# Reshaping an antibody against a Natrialbaceae metal-binding protein

The target was a metal-binding protein from Natrialbaceae: MRRDELINLHALLREIRGAMADRGDVHPEAFAAYDHQRTRPMHVHRAKRDHKRAVRLLLWGIVRSITVETEVPAPRQ

The starting antibody Fv, with its heavy (HC) and light (LC) chains each numbered sequentially, was: VH: QVQLVQSGAEVKKPGASVKVSCKASGYNFLESYIHWVRQAPGQRPEWMGWIFIDFSIKKYSQKFQDRVNLTRDTSASTVFMELINLRFEDTAIYYCIRLEVYGPWGQGTLVTVSS VL: EIVLTQSPLSLPVTLGQPASISCRSSQDLSPLGRDVYLNWFQQRPGQSPRRLIYKVSNRASGVPDRFSGSGSGTDFTLRISRVEAEDIGVYYCMQETSQPPTFGQGTRLEIK

Backbone model:
């Protein structure tokens, strides 16, 4: 994936998170790791690997937030 | 099936350091948090920090940030908590925990600081 | 950070009688009516804490139905309808609604 495409994906995932938060569907720890790291979509000068990491953390948080299990889900591996 | 198994009890002198291990099994170790909590005698549990294993992203309690270091060895599915410059007040049972999925606590590691 | 205050800190009880433990938070844990991540843990002597209740009122797997949780806003309660000998230990409330996660002081349940 090209760097500019990855930055656009990063921005889109932020918007999806925002919509989920407006619905009240966000687990409080789902995005803690994302929020702690400092790369944001507007940081267009940051390395591709920094945006890739941010994207993976956002994806993990989104998946965690849509899981409705009240018990620990089985690992996917 | 999910398990967190910690290293054994330690006795240390003031000013020393301790490194407690926590071996995880039964789940996707990479895509998870491990939290560390300690419980001193007669005290409430106290949160120390978390590590998100993938990319080794960490957040520490403000109280401990100058003295705690969380690391991991992904090939061994193991997290380490190091606490430096130990004081008598650091005598406690230290636990690793998977909080975000209502998961288990480790069995605890007693660290005793005495002169 | 959110301070959780439990009462009582020591709760002597006769076997077969009900018990009730209060947890009060320094801040409203559901300011927008969202899910409240308030948990109750049981720590038996010599053991790690075990989750009893999550999200205020949901029993964890394997927890007897004599345990129940309730509450909202800043006031939460753990109830045991009939105390059994195996219930002896320390009970903690814990919130994870806001970072950092924080615990109450604990309530020691003991037999009279």
């Amino acid at each position: 994936m090209r760097r500019d495409e990855l930055i656009n994906l990063h921005a889109l995932l932020r918007e999806i998170r925002g919509a989920m938060a407006d619905r009240g569907d966000v687990h409080p720890e789902a995005f803690a790791a994302y929020d702690h790291q400092r790369t944001r979509p507007m940081h267009v000068h940051r390395a591709k690997r920094d945006h890739k990491r941010a994207v993976r953390l956002l994806l993990w948080g989104i998946v965690r937030s849509i899981t409705v299990e009240t018990e620990v889900p089985a690992p996917r591996q | 099936q999910v398990q967190l198994v910690q290293s054994g009890a330690e006795v240390k002198k003031p000013g020393a350091s301790v490194k407690v291990s926590c071996k995880a099994s039964g789940y996707n170790f990479l895509e998870s948090y491990i939290h560390w909590v300690r419980q001193a005698p007669g005290q409430r549990p106290e949160w120390m920090g978390w590590i998100f294993i993938d990319f080794s992203i960490k957040k520490y309690s403000q109280k401990f940030q100058d003295r705690v270091n969380l690391t991991r060895d992904t090939s061994a599915s193991t997290v380490f908590m190091e606490l430096i410059n130990l004081r008598f007040e650091d005598t406690a049972i230290y636990y690793c925990i998977r909080l975000e999925v209502y998961g288990p606590w480790g069995q605890g590691t007693l660290v005793t600081v005495s002169s | 950070e959110i301070v959780l205050t439990q009462s009582p800190l020591s709760l002597p009880v006769t076997l077969g009688q009900p018990a009730s433990i209060s947890c009060r938070s320094s801040q409203d844990l559901s300011p927008l009516g969202r899910d409240v991540y308030l948990n109750w843990f049981q720590q038996r002597p010599g053991q790690s804490p075990r989750r009893l209740i999550y999200k205020v009122s949901n029993r964890a797997s394997g927890v007897p139905d004599r345990f129940s949780g309730s509450g909202s806003g800043t006031d939460f309660t753990l109830r045991i309808s009939r105390v059994e000998a195996e219930d002896i230990g320390v009970y903690y409330c814990m919130q994870e609604t806001s970072q950092p996660p924080t615990f109450g002081q604990g309530t020691r349940l003991e037999i009279k």

All structures and binding effects described here were inferred by computation, not observed in experiments.

## The heavy-chain loops and target Arg56

The first mutant combined HC Tyr27His, HC Asp54Glu and HC Tyr102Trp, and was predicted to bind worse than the starting design. Originally, HC Asp54 in CDR-H2 formed a salt bridge with target Arg56, HC Tyr102 in CDR-H3 grazed target His27 and Val72, and HC Tyr27 had no lasting contact. The mutant could not be placed reliably on the target, so the cause remained unclear.

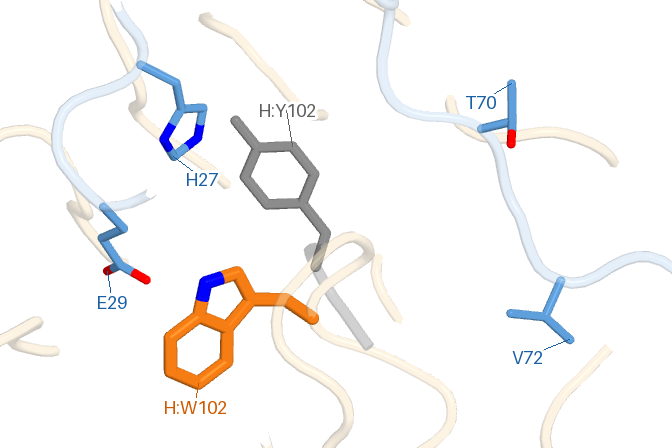
HC Tyr102Trp beside target His27, Glu29, Thr70 and Val72, with the old side chain gray, the new one orange and target residues blue. Only one of the repeated predictions is pictured each time, with dashes for its possible hydrogen bonds; the text goes by what most predictions agree on, which may be fewer bonds.

With HC His35Lys, HC Phe55Glu and HC Tyr102Ser, predicted affinity decreased sharply. HC His35 had hydrogen-bonded to target Glu29, and HC Phe55 had rested against target Arg53 and Arg56. The new charges looked complementary on paper, yet no dependable complex emerged. Shape may have mattered more than charge at these sites.

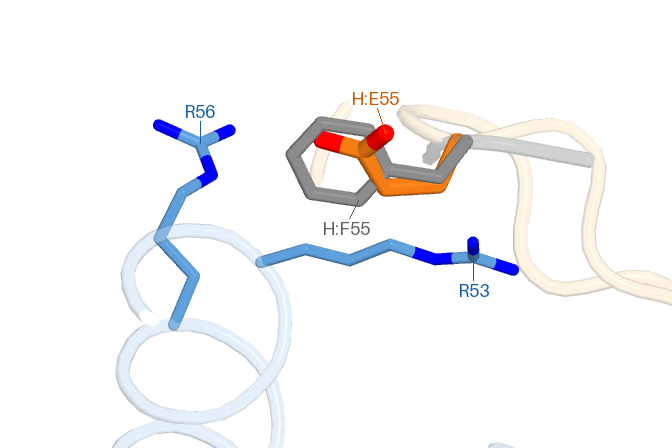
HC Phe55Glu with target Arg53 and Arg56.

## Around target Glu29

HC Gly26Leu, HC Lys59Arg and LC Glu96Pro together were predicted to impair binding. HC position 26 stayed out of contact, and HC Arg59 met target His36 as the lysine had. The proline in CDR-L3 removed a negative charge near target Glu29, but the antibody shifted. Despite some new contacts, HC Tyr33 and HC His35 lost their hydrogen bonds to that glutamate, which may have outweighed any relief from repulsion.

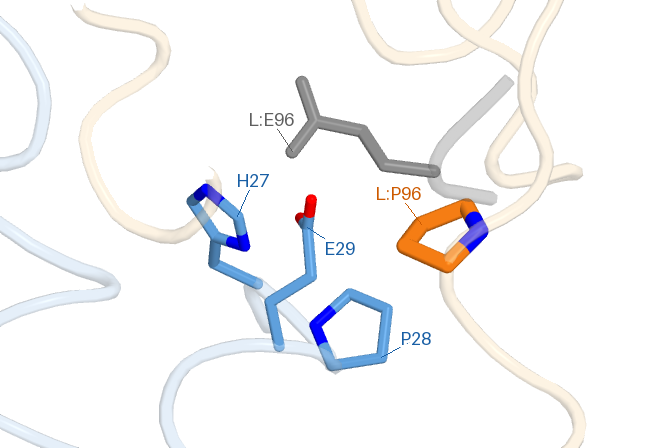
LC Glu96Pro with target His27, Pro28 and Glu29.

The mutant carrying HC Asn28Tyr, HC His35Trp and LC Tyr37Met was a much poorer predicted binder. HC Asn28 had made no persistent contact, but HC His35 had bonded to target Glu29, and LC Tyr37 in CDR-L1 had lain against target His27 and Pro28. Crowding by tryptophan or loss of the tyrosine ring could have been responsible, though there was no trustworthy structure to check.

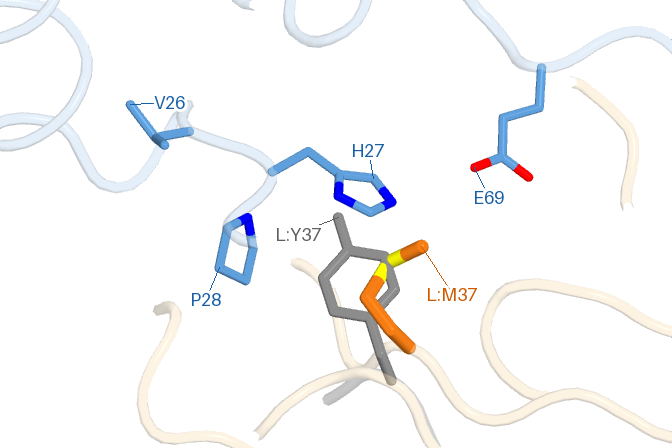
LC Tyr37Met with target Val26, His27, Pro28 and Glu69.

HC Tyr33Asn, LC Tyr37Leu and LC Ser61Arg greatly decreased predicted affinity, leaving the starting design as the current lead. HC Tyr33 in CDR-H1 had done two jobs, hydrogen-bonding to the target backbone at Glu29 and Ala33 while covering target Ala32, Ala33 and Trp60. Asparagine was probably too short to do both. However, the LC Tyr37 ring was also gone, LC position 61 had gained a charge, and the new contacts could not be established.

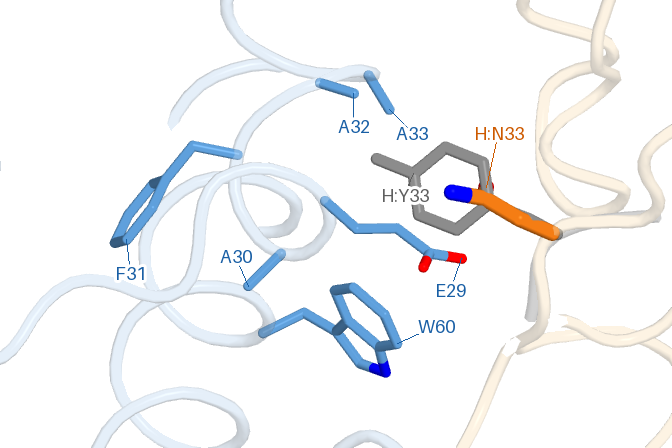
HC Tyr33Asn with target Glu29 through Ala33 and Trp60.

## The target helices at Trp60, Arg64 and His36

HC Glu31Arg, HC Val101Pro and LC Thr97Asn were predicted to improve binding, and all three were carried forward. HC Arg31 preserved a backbone hydrogen bond and close contact with target Trp60, although it brought positive charge near target Arg56. In CDR-H3, HC Pro101 settled against target Arg64, which valine had only brushed, and HC Glu100 gained contact with target His27. LC Asn97, like the threonine, only skimmed target Pro28. Proline may have stiffened the loop in a useful shape, but no replacement was tested alone.

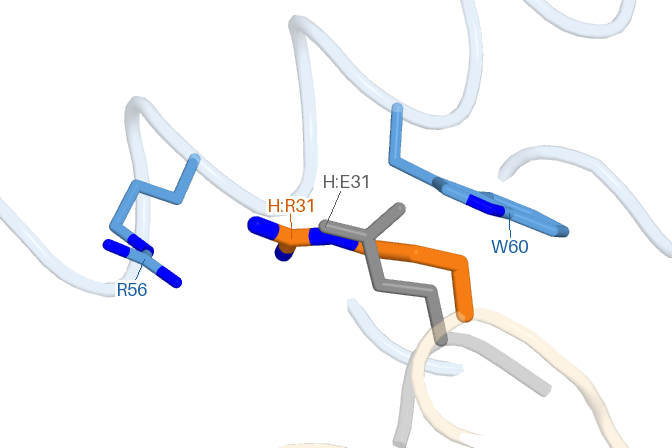
HC Glu31Arg with target Arg56 and Trp60.

Adding HC Lys58Thr and LC Pro31Ser increased predicted affinity, and this mutant became the current lead. HC position 58 kept its backbone hydrogen bond to target His36, while LC position 31 had no stable contact before or after. New hydrogen bonds involving backbone atoms appeared elsewhere, between HC Glu100 and target Arg64 and between LC Arg34 and target Asp22. The benefit may therefore have come indirectly, through small adjustments of the loops.

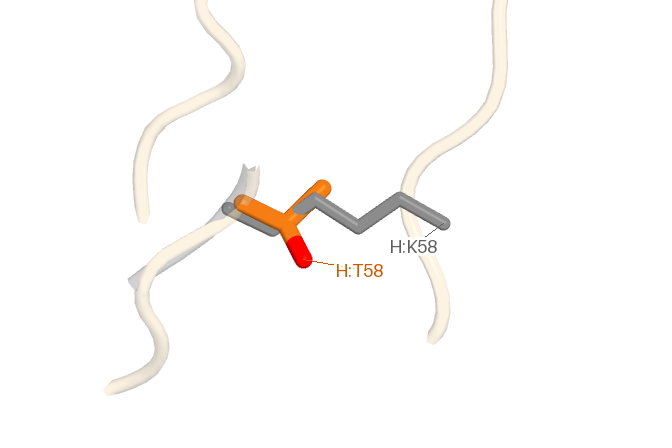
HC Lys58Thr, with no target residue near enough to be drawn.

## Aromatic contacts and the CDR-L1 edge

A mutant with HC Phe55Leu, HC Glu100Gly and LC Tyr37Ser was predicted to bind far worse than the current lead. HC Leu55 met target Leu57 instead of Arg53 and Arg56. HC Gly100 gave up contacts with target His27, Glu29 and Arg64, and LC Ser37 no longer held target His27 and Pro28. The antibody also shifted, suggesting that the smaller residues left too little surface to support its earlier position.

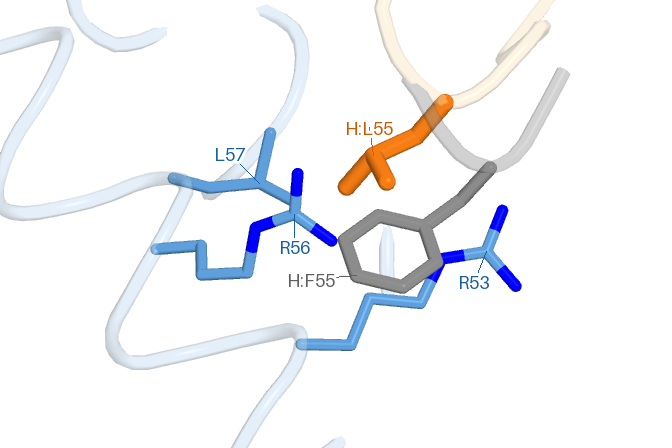
HC Phe55Leu with target Arg53, Arg56 and Leu57.

HC Tyr102Ala, LC Arg34Lys and LC Tyr37Arg made a poorer predicted binder. Salt bridges formed from LC Lys34 to target Asp25 and from LC Arg37 to target Glu69. In exchange, LC position 34 let go of target Asp22, HC position 102 lost target Val72, and HC Glu100 lost target Glu29. Surface charge pairs compete with water, which may explain why they did not repay those losses.

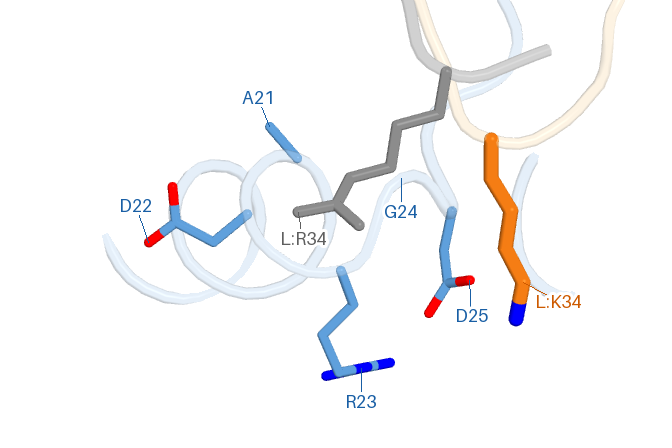
LC Arg34Lys with target Ala21 through Asp25.

When HC Phe55Tyr, HC Thr58Pro and HC Tyr102Thr were introduced, predicted affinity decreased. HC Tyr55 kept the ring's contacts and added a hydrogen bond to target Arg56, and HC Pro58 retained the backbone bond to target His36. But HC Thr102 only grazed target Pro73, whereas tyrosine had leaned on target Val72. HC Ile57 also parted from target Ala33, and HC Glu100 from target Glu29, so a looser fit may have outweighed the added bond.

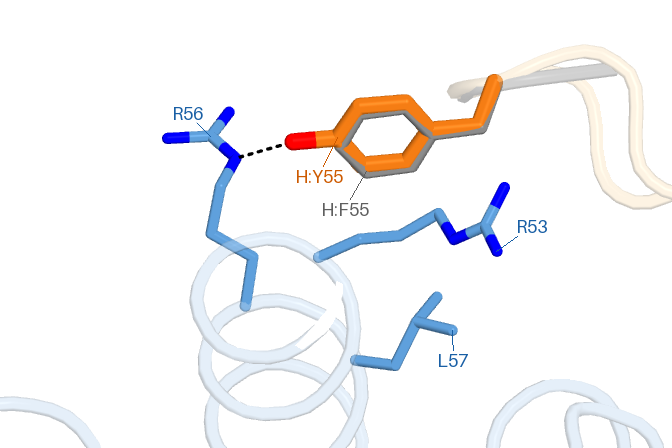
HC Phe55Tyr with target Arg53, Arg56 and Leu57.

The pair HC Arg31Tyr and LC Arg34Ser was predicted to impair binding. Either residue at HC position 31 sat against target Trp60. LC Ser34, however, lost arginine's hydrogen bond to the backbone of target Asp22 and made only glancing contact with target Gly24, Val26 and Pro28. That weaker hold was the more visible explanation, though the replacements were not separated.

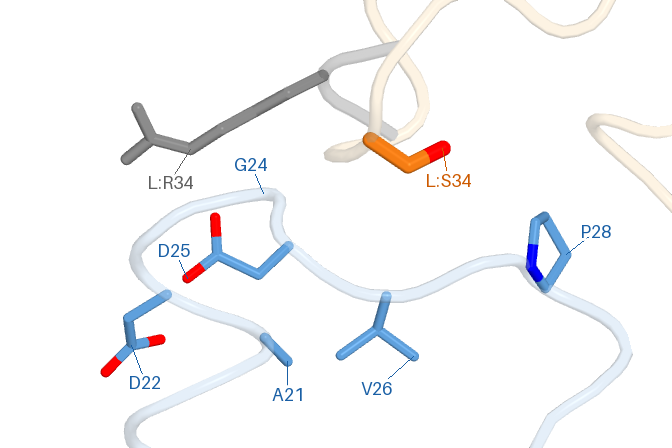
LC Arg34Ser with target Asp22, Gly24, Val26 and Pro28.

Combining HC Phe52Val, HC Tyr102Gly and LC Tyr37Asp gave a far poorer predicted binder. The three rings had covered target Ala33 and Leu57, Val72, and His27 and Pro28, respectively. No convincing arrangement was found without them. Lost nonpolar surface was a plausible cause, perhaps compounded by placing an aspartate near target Asp25.

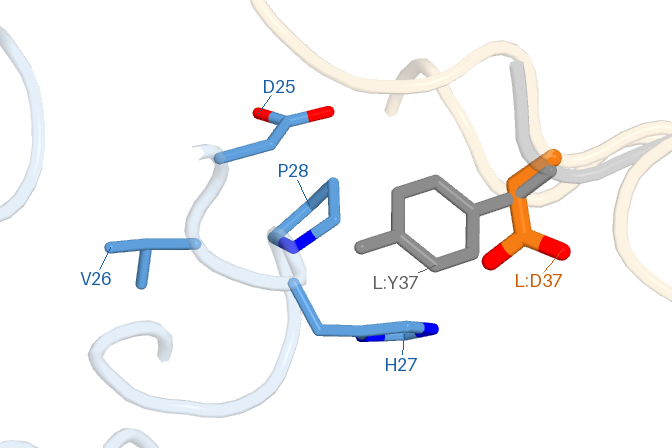
LC Tyr37Asp, overlaid on the earlier design's pose, with target Asp25 through Pro28.

HC Tyr33Asp, HC Ile57Gln and LC Tyr54Asn were predicted to impair binding severely. HC Tyr33 had bonded to the target backbone at Glu29, Ala32 and Ala33, and HC Ile57 had nestled against target Ala33 and Leu57. LC Tyr54, in the framework, had scarcely reached target Glu71. The mutant's placement was uncertain, but the polar HC replacements probably suited this alanine and leucine patch poorly.

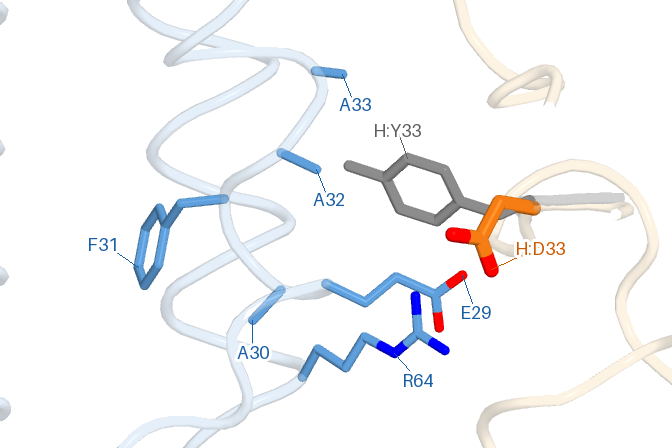
HC Tyr33Asp, overlaid on the earlier design's pose, with target Glu29 through Ala33 and Arg64.

## Between target His27 and Arg64

With HC Glu100Asp, LC Arg34His and LC Ser61Ala, the antibody was predicted to bind better and became the current lead. The shorter HC Asp100 formed a salt bridge with target Arg64 in place of a backbone hydrogen bond, despite lying near the like-charged target Glu29. LC His34 traded target Asp22 for a hydrogen bond to the backbone of target Val26 and contact with Pro28. LC Ala61 in CDR-L2 sat more firmly against target Val72, and LC Tyr37 gained a hydrogen bond to target Asp25. Any of these could have contributed.

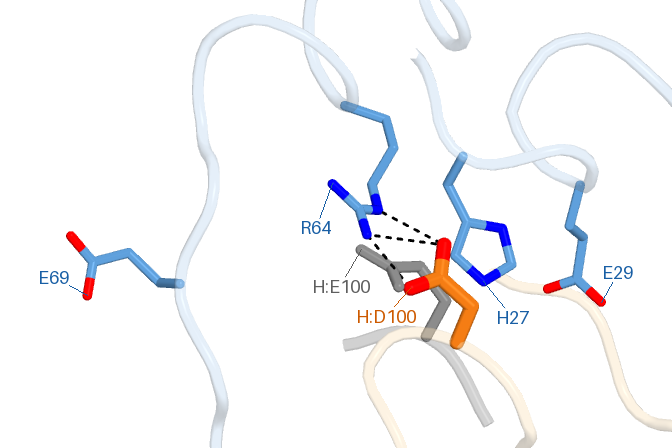
HC Glu100Asp with target His27, Glu29, Arg64 and Glu69.

HC Tyr33Thr, HC Asp100Leu and LC Asp35His decreased predicted affinity and were not kept. HC Leu100 touched a broader patch, including target Ala30, Trp60 and Val68, but sacrificed the salt bridge. LC His35 replaced a like-charge pairing with target Asp25 while still hydrogen-bonding to it. HC Thr33 lost tyrosine's bonds to the target backbone, and as the antibody shifted, HC Trp50, Thr58 and Lys59 all parted from target His36. Those anchors seemed to be worth more than the added contacts.

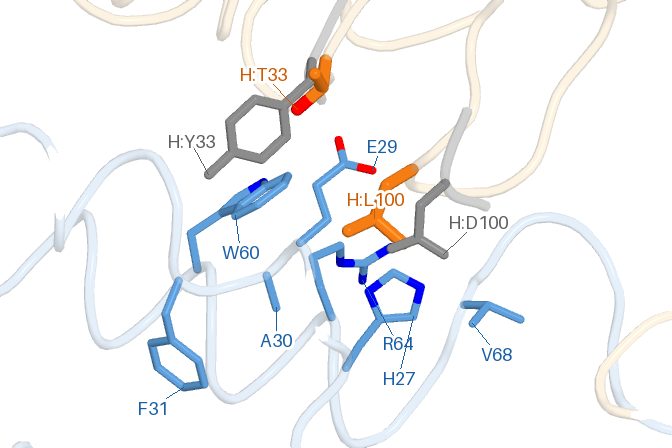
HC Asp100Leu and HC Tyr33Thr with target His27, Glu29, Ala30, Trp60, Arg64 and Val68.

## The whole interface

The best design carried HC Glu31Arg, Lys58Thr, Glu100Asp and Val101Pro, along with LC Pro31Ser, Arg34His, Ser61Ala and Thr97Asn. It was a far better predicted binder than the start, with an interface modelled at moderate confidence.

Its sequence was: VH: QVQLVQSGAEVKKPGASVKVSCKASGYNFLRSYIHWVRQAPGQRPEWMGWIFIDFSITKYSQKFQDRVNLTRDTSASTVFMELINLRFEDTAIYYCIRLDPYGPWGQGTLVTVSS VL: EIVLTQSPLSLPVTLGQPASISCRSSQDLSSLGHDVYLNWFQQRPGQSPRRLIYKVSNRAAGVPDRFSGSGSGTDFTLRISRVEAEDIGVYYCMQENSQPPTFGQGTRLEIK

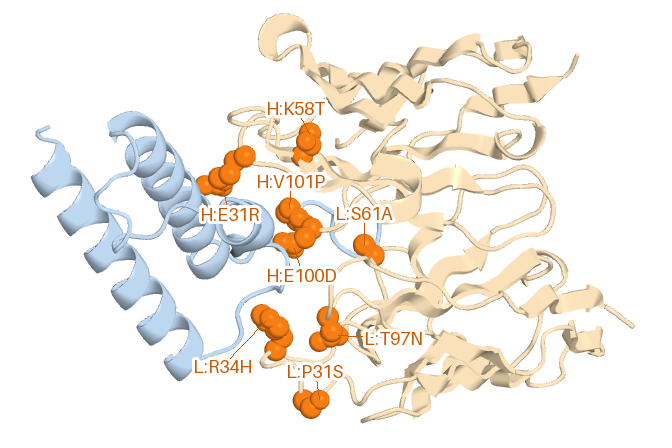
The final complex, with the target pale blue, the binder pale orange and side chains that differ from the start shown as orange spheres.

The predictions favored an aromatic and nonpolar core, with HC Tyr33, Trp50, Phe52 and Ile57 covering target Ala32, Ala33, His36, Leu57 and Trp60. Around it, they favored HC His35 bonding to target Glu29, HC Asp54 and Phe55 meeting target Arg56, and a short acidic residue at HC position 100 facing target Arg64. Along the target loop from Asp25 to Pro28, the preferred combination was LC His34 and Tyr37, rings that could also form hydrogen bonds.

Because replacements always came in groups, these preferences remained inferences. Still, every mutant that replaced HC Tyr33, His35, Phe55 or Tyr102, or LC Tyr37, was predicted to bind worse. The predictions favored keeping those rings and the hydrogen bonds to the target backbone, and avoiding new salt bridges or extra nonpolar contact that came at their expense.